The target is an oxidoreductase of the short chain dehydrogenase/reductase family, from the Pseudomonas syringae group.

Target sequence: MAYSAAKGAIVQITKSLAEAYAPDNIRVNAVAPGWITTPLLAKIDDQPRIDRLLSRTPMRRFGSAEEVAKVIAFLASDAASFVTGVVLPVDGGYLTSAI

Starting minibinder: MSKEEILREVAEKAGELIAEELPGSDFMLAIRENPKDGEEPALLIIAMVKSEEHLPKIRKAIEKIFEEAKKKYPDFEPPPFKVSLLN

In silico complex, binder last:
Amino acid sequence: MAYSAAKGAIVQITKSLAEAYAPDNIRVNAVAPGWITTPLLAKIDDQPRIDRLLSRTPMRRFGSAEEVAKVIAFLASDAASFVTGVVLPVDGGYLTSAI
Amino acid sequence: MSKEEILREVAEKAGELIAEELPGSDFMLAIRENPKDGEEPALLIIAMVKSEEHLPKIRKAIEKIFEEAKKKYPDFEPPPFKVSLLN
């Protein structure tokens, strides 16, 4: 799928940069948000589309921008000091269910 | 508040903005661990947007976040950042 192929590109870039910059003591990671509640999304009156998106999301809800921000804060912190080269989906399991 | 903590707050705000304003955009973060004296705690922020039309909006929004952080923390030095098209 186009979504999966696009994520493949950022996965390879993230791994390559993490490897290249590890000798410089630089960690490189990425966050890939899934379906996030936004003011625009909250205004959509297309319930069948919303239901389809939720049915494909194991956690049965959209995420929030704050939830994405907290993951970024973790990756930027020393709690993540041994974490490099990963693309972390923040998607409520959406990619897991897309077989 | 340490420079690392300020930078974390800035990265958090940038990520929140990107997730809220540009659904489907990815966010890559590069962090220098244990900077030596004279080195900044490095933060390279790369926002990966899907089309060129989003580039100016995201760049402007991140600059505003840096301006607000500078007002709150006068010694804050904005890190390098890039907004790139993900093809």
């Amino acid at each position: 799928m186009a979504y999966s192929a696009a994520k493949g590109a950022i996965v390879q870039i993230t791994k390559s940069l993490a490897e290249a910059y590890a000798p410089d003591n630089i960690r490189v990671n990425a966050v890939a948000p899934g379906w996030i509640t936004t003011p625009l999304l909250a205004k959509i009156d297309d319930q069948p589309r919303i239901d389809r998106l939720l049915s494909r999301t194991p956690m049965r809800r959209f995420g929030s921008a704050e939830e994405v921000a907290k993951v970024i804060a973790f990756l930027a912190s020393d709690a993540a000091s041994f974490v490099t080269g990963v693309v972390l989906p923040v998607d409520g399991g959406y990619l897991t269910s897309a077989i | 508040m340490s420079k690392e903590e300020i930078l974390r707050e800035v990265a958090e705000k940038a990520g929140e903005l990107i997730a809220e304003e540009l659904p489907g955009s990815d966010f890559m973060l590069a962090i220098r661990e244990n900077p030596k004296d004279g080195e900044e705690p490095a933060l390279l922020i790369i926002a990966m947007v899907k089309s060129e039309e989003h580039l100016p909006k995201i760049r402007k929004a991140i600059e505003k976040i840096f301006e607000e952080a500078k007002k709150k923390y006068p010694d804050f030095e904005p890190p390098p950042f890039k907004v790139s098209l993900l093809n």

All structures and binding changes here are computed predictions, not experimental observations.

## Step 1: M28R and I31V

Both swaps fall in the binder's first strand. M28 rests against target I13, T14, L17, V28 and A30, while I31 touches target A76 and pairs its backbone with target R27. The variant is predicted to bind far less avidly than its parent, the starting design. No reliable pose emerges. Burying a charge in that greasy patch could be costly, though I31V may contribute.

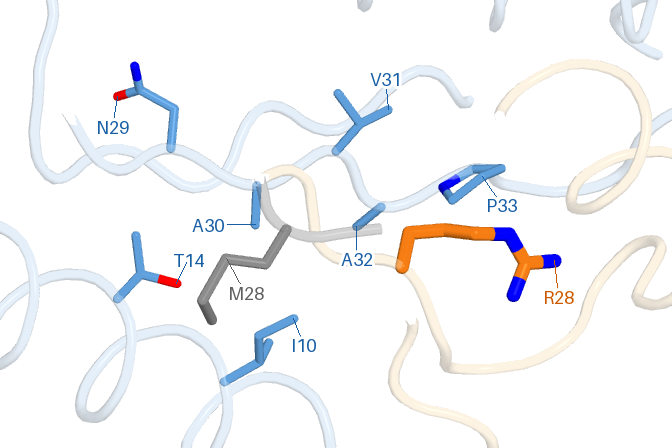
M28R overlaid on the parent's pose near target T14, A30 and V31, with the old side chain gray, the new one orange and target residues blue. Throughout, dashed lines are the polar contacts of just the one model drawn; the discussion ignores those that don't recur across predictions.

## Step 2: P23A and R32L

Binder loop residue P23 grazes target T38, and R32, in the first strand, leans on target I26. Together, the swaps badly hurt predicted binding. The model cannot place the variant confidently, so a looser loop and a lost charge both remain possible causes.

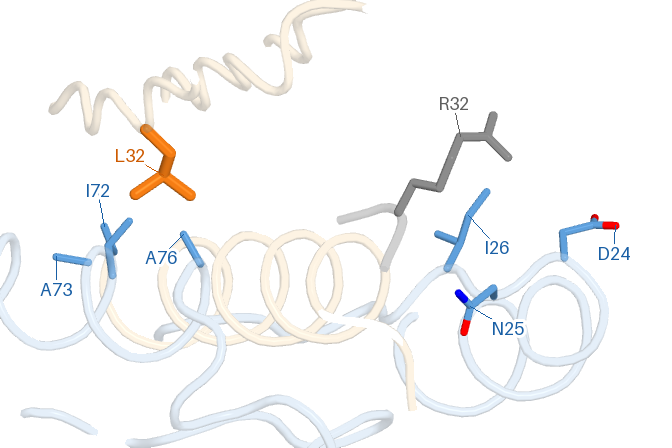
R32L overlaid on the parent's pose near target N25, I26 and A76.

## Step 3: E12K, A30L and N34F

E12, on the binder's first helix, lies against target A69 and A73. The binder's strand residue A30 brushes target I26, R27 and V28, and its loop residue N34 grazes target N25. Put simply, the trio is predicted to make the binder stick less tightly. With no dependable pose, we cannot separate the charge reversal from the added bulk.

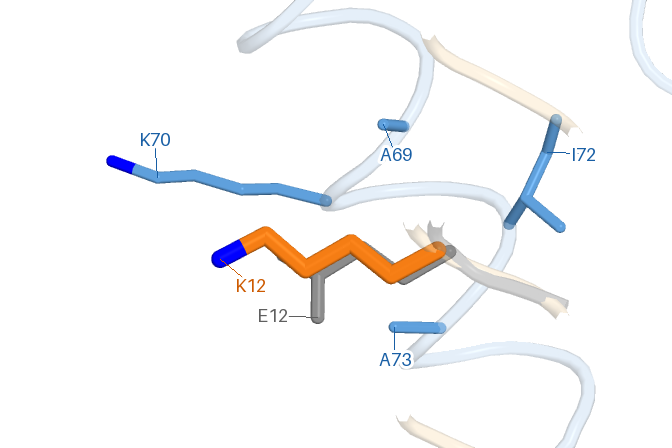
E12K beside target A69, K70 and A73.

## Step 4: S25V, F27H and M28I

Binder loop residue S25 just reaches target P33. F27 touches target I72 and pairs with the backbone of target V31, and M28 occupies the greasy patch around target L17. Swapped into the parent, these changes boost predicted binding, and this variant becomes the parent.

The pose shifts, with the strand pairing slipping by one residue. Binder I28 now hydrogen-bonds to target V31 and nestles against P33 and I72. Binder H27 meets target K7, I10 and A32, while V25 has no lasting contact. Binder A30, R32 and N34 take over the pairing with target N29, R27 and N25, and binder E4 reaches target D78. The new alignment may explain the gain, but no single swap can claim it.

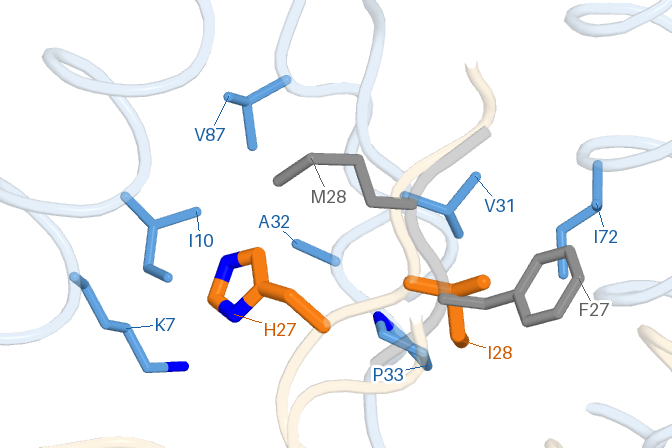
M28I and F27H near target K7, I10, P33 and I72, with the old binder overlaid on the new pose.

## Step 5: A30K

Binder A30 now sits within the paired stretch, its backbone bonded to target N29. If you make A30K, predicted binding drops sharply. No convincing pose remains. A long, charged side chain probably fits poorly in a spot that alanine suits.

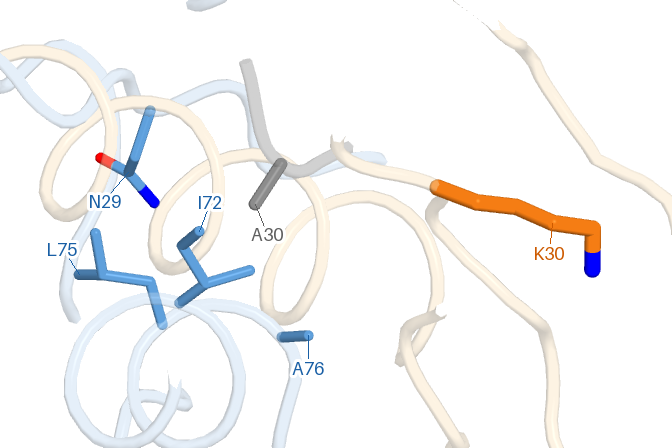
A30K overlaid on the parent's pose near target N29, I72, L75 and A76.

## Step 6: R32A and E33I

Binder R32 pairs with target R27, lies against R27 and A76, hydrogen-bonds to the A76 backbone and forms a salt bridge with D78. Binder E33 touches target I26. Bring this variant and the target together, and they are expected to associate far less readily. The pose becomes uncertain. Losing arginine's side-chain bonds is a plausible cause, although E33I could also matter.

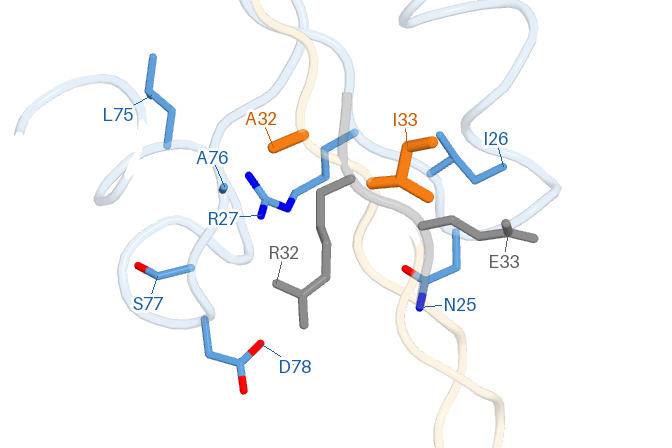
R32A and E33I near target I26, R27, A76 and D78.

## Step 7: N34R

Just past the strand, binder N34 pairs with the backbone of target N25 and hydrogen-bonds to target D78. The N34R variant is predicted to bind less avidly than the parent. Arginine keeps the pairing but loses the D78 bond, despite its complementary charge, and binder R32 now sits near the like-charged target R27. Asparagine's shorter reach seems the better fit.

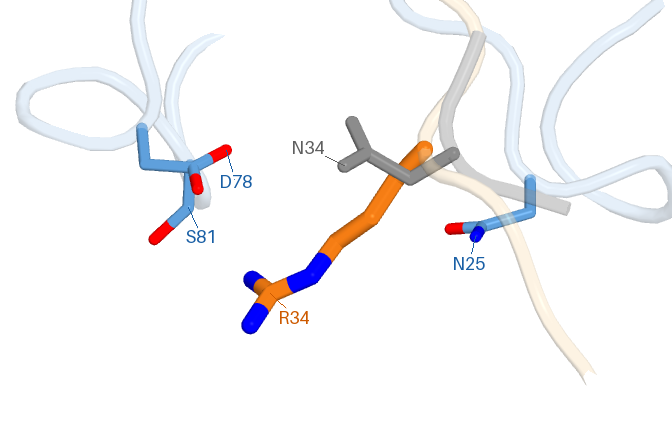
N34R beside target N25, D78 and S81.

## Step 8: I28T

Binder I28 bonds to the backbone of target V31 and rests on P33 and I72. I28T hurts modelled binding severely. No trustworthy pose is found. Threonine keeps the branching that suits a strand, so the loss probably reflects a smaller, more polar side chain against a hydrophobic surface.

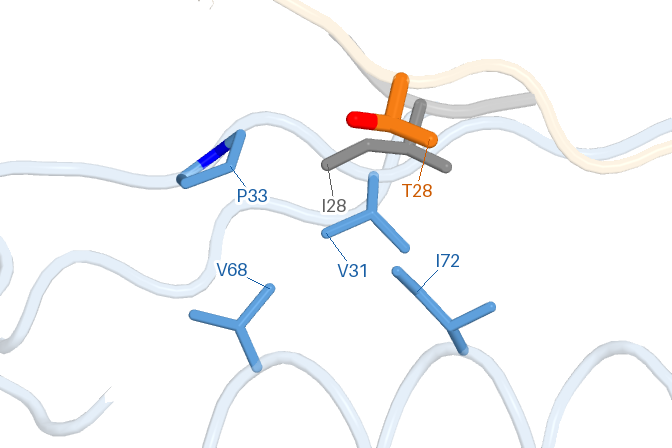
I28T near target V31, P33, V68 and I72.

## Step 9: R8Q, I31V and R32A

Binder R8, on the first helix, touches target S77. I31 contacts target V28, and R32 holds target A76 and D78. In short, these swaps are predicted to make the binder stick much less tightly. The model settles on no clear pose. R32A is a suspect again, but so is I31V, which also appears in step 1.

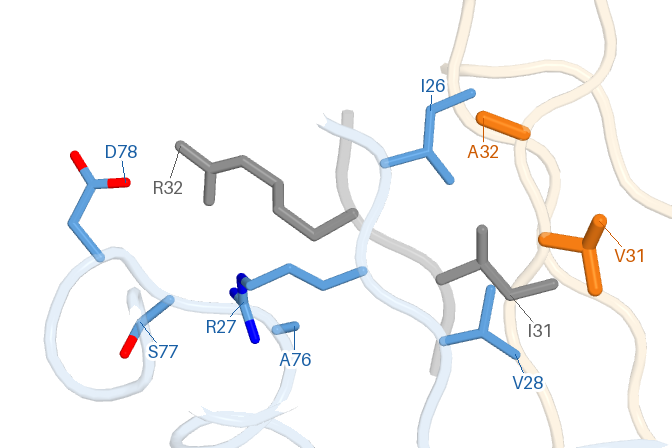
R32A and I31V overlaid on the parent's pose near target V28, A76 and D78.

## Step 10: A11L, E12L and A19V

Along the binder's first helix, A11 skims target I72, A73 and A76, E12 touches target A69 and A73, and A19 meets target A65 and V68. Introduced into the parent, these swaps impair predicted binding.

Binder L11 settles against target A73, L12 adds target K70, and V19 adds target I36. However, binder R8 loses target S77, L22 loses target P33 and I36, and binder E16 and R32 approach like charges on the target. The extra bulk may nudge the helix out of place.

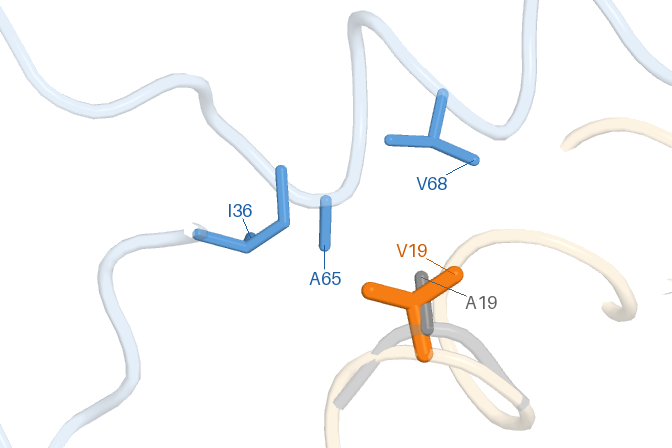
A19V beside target I36, A65 and V68.

## Step 11: L29A

Binder L29, in the first strand, lies against target A30. Make L29A, and predicted binding goes down. Alanine only grazes target N29 and A30, suggesting that leucine's size is needed to fill the gap.

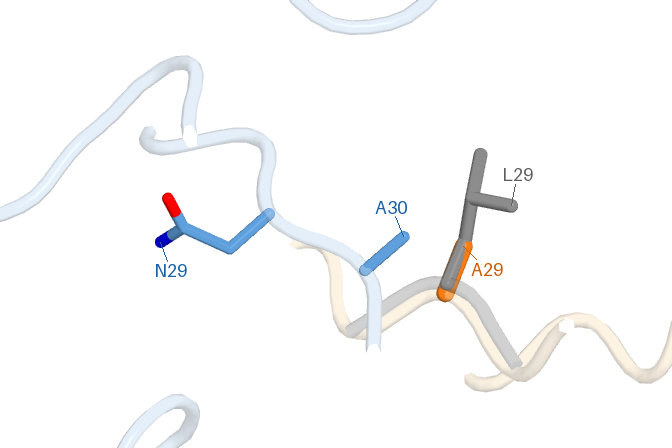
L29A near target N29 and A30.

## Step 12: E20K and R32M

Binder E20, on the first helix, touches target A65, while R32 bonds to target A76 and D78. This variant and the target are expected to associate much less readily. There is no reliable pose to inspect. Methionine is long but cannot form arginine's salt bridge, a possible cause alongside the charge reversal at E20.

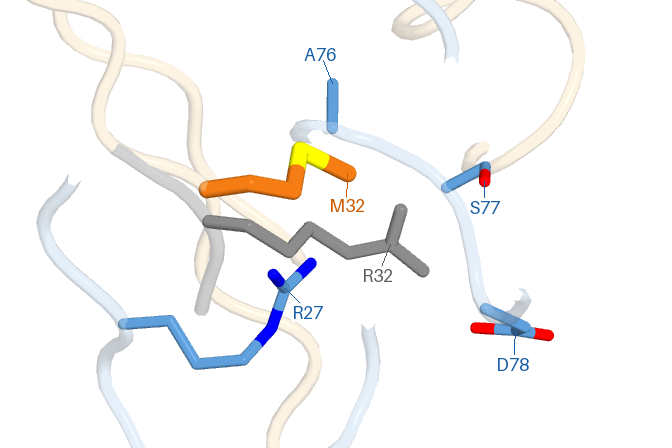
R32M near target R27, A76 and D78.

## Step 13: R8K, A30K and N34A

Binder R8 touches target S77, A30 pairs with target N29, and N34 bonds to target N25 and D78. The variant is expected to bind far less avidly than the parent. Its placement is uncertain. A30K does similar predicted damage alone, so we learn little about the other swaps.

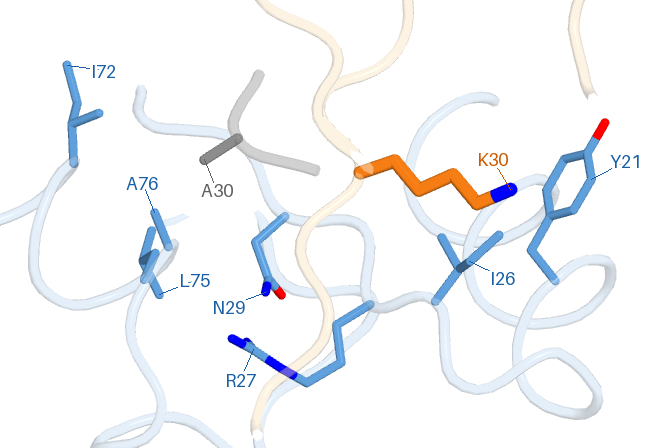
A30K overlaid on the parent's pose near target N29, I72, L75 and A76.

## Step 14: E4D and A14I

Both swaps are on the binder's first helix. E4 hydrogen-bonds to the backbone of target D78 despite their matching charges, and A14 has no persistent target contact. The pair helps predicted binding and carries forward in the new parent.

Binder D4 keeps the same contacts, I14 still makes no lasting ones, and R8 picks up target A73. Isoleucine might improve the binder's internal packing, but the contacts do not really explain the gain.

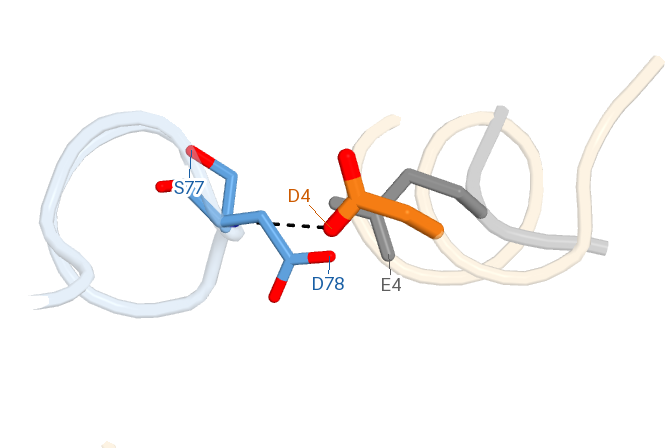
E4D beside target S77 and D78.

## Step 15: R8M, E20F and L43F

Binder R8 touches target A73 and hydrogen-bonds to S77. E20 meets target A65, and L43, in the binder's second strand, rests on target A76. Simply put, the swaps are predicted to loosen the binder's grip greatly. No credible pose results. The lost hydrogen bond or crowding by either aromatic ring could be responsible.

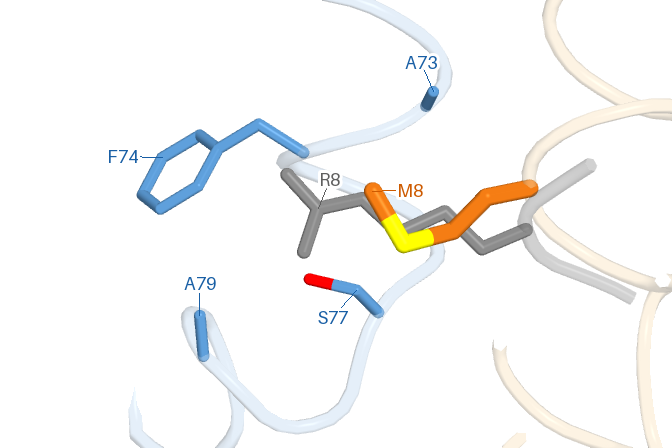
R8M near target A73, F74 and S77.

## Step 16: A19L

Binder A19 faces target A65 and V68 from the first helix. Swapped into the parent, A19L strongly boosts predicted binding, and it is kept.

Leucine retains both contacts and reaches target P33, probably filling hydrophobic space that alanine leaves open. Binder D4 gains target S77 and binder A30 gains target A76, although binder L22 loses its hold on target P33, I36 and T38, and binder E12 nears the like-charged target E66. Valine at this position in step 10 reaches target I36 instead, but its companion swaps prevent a clean comparison.

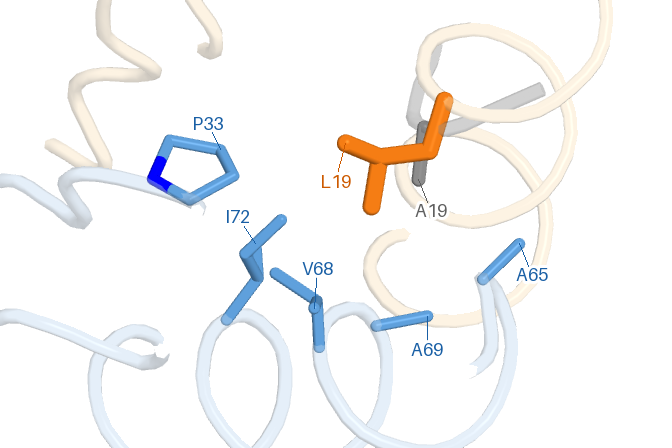
A19L beside target P33, A65, V68 and I72.

## What this target wants

The best design carries E4D, A14I, A19L, S25V, F27H and M28I. It has a confidently modelled interface and is predicted to bind far better than the start.

Final sequence: MSKDEILREVAEKIGELILEELPGVDHILAIRENPKDGEEPALLIIAMVKSEEHLPKIRKAIEKIFEEAKKKYPDFEPPPFKVSLLN

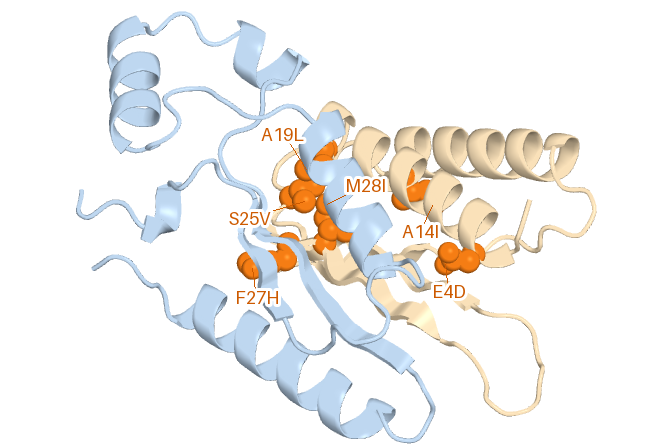
The final complex, with the target pale blue, the binder pale orange and side chains that differ from the start as orange spheres.

The predictions favor a binder strand that pairs with target V31, N29, R27 and N25 through positions 28, 30, 32 and 34, plus a helix lying along the target from A65 to S77.

For side chains, the clearest preferences are binder L19 against target P33, A65 and V68, hydrophobic I28 against target I72, leucine's bulk at 29, a small residue at 30, and N34 bonding to target D78. Binder R32, with its salt bridge to target D78, and R8, beside target S77, also look worth keeping, though neither is ever changed alone.

The predictions argue against lysine at binder position 30, threonine at 28, alanine at 29 and arginine at 34. They also discourage adding hydrophobic bulk wholesale along the helix, favoring it where there appears to be room, as at position 19.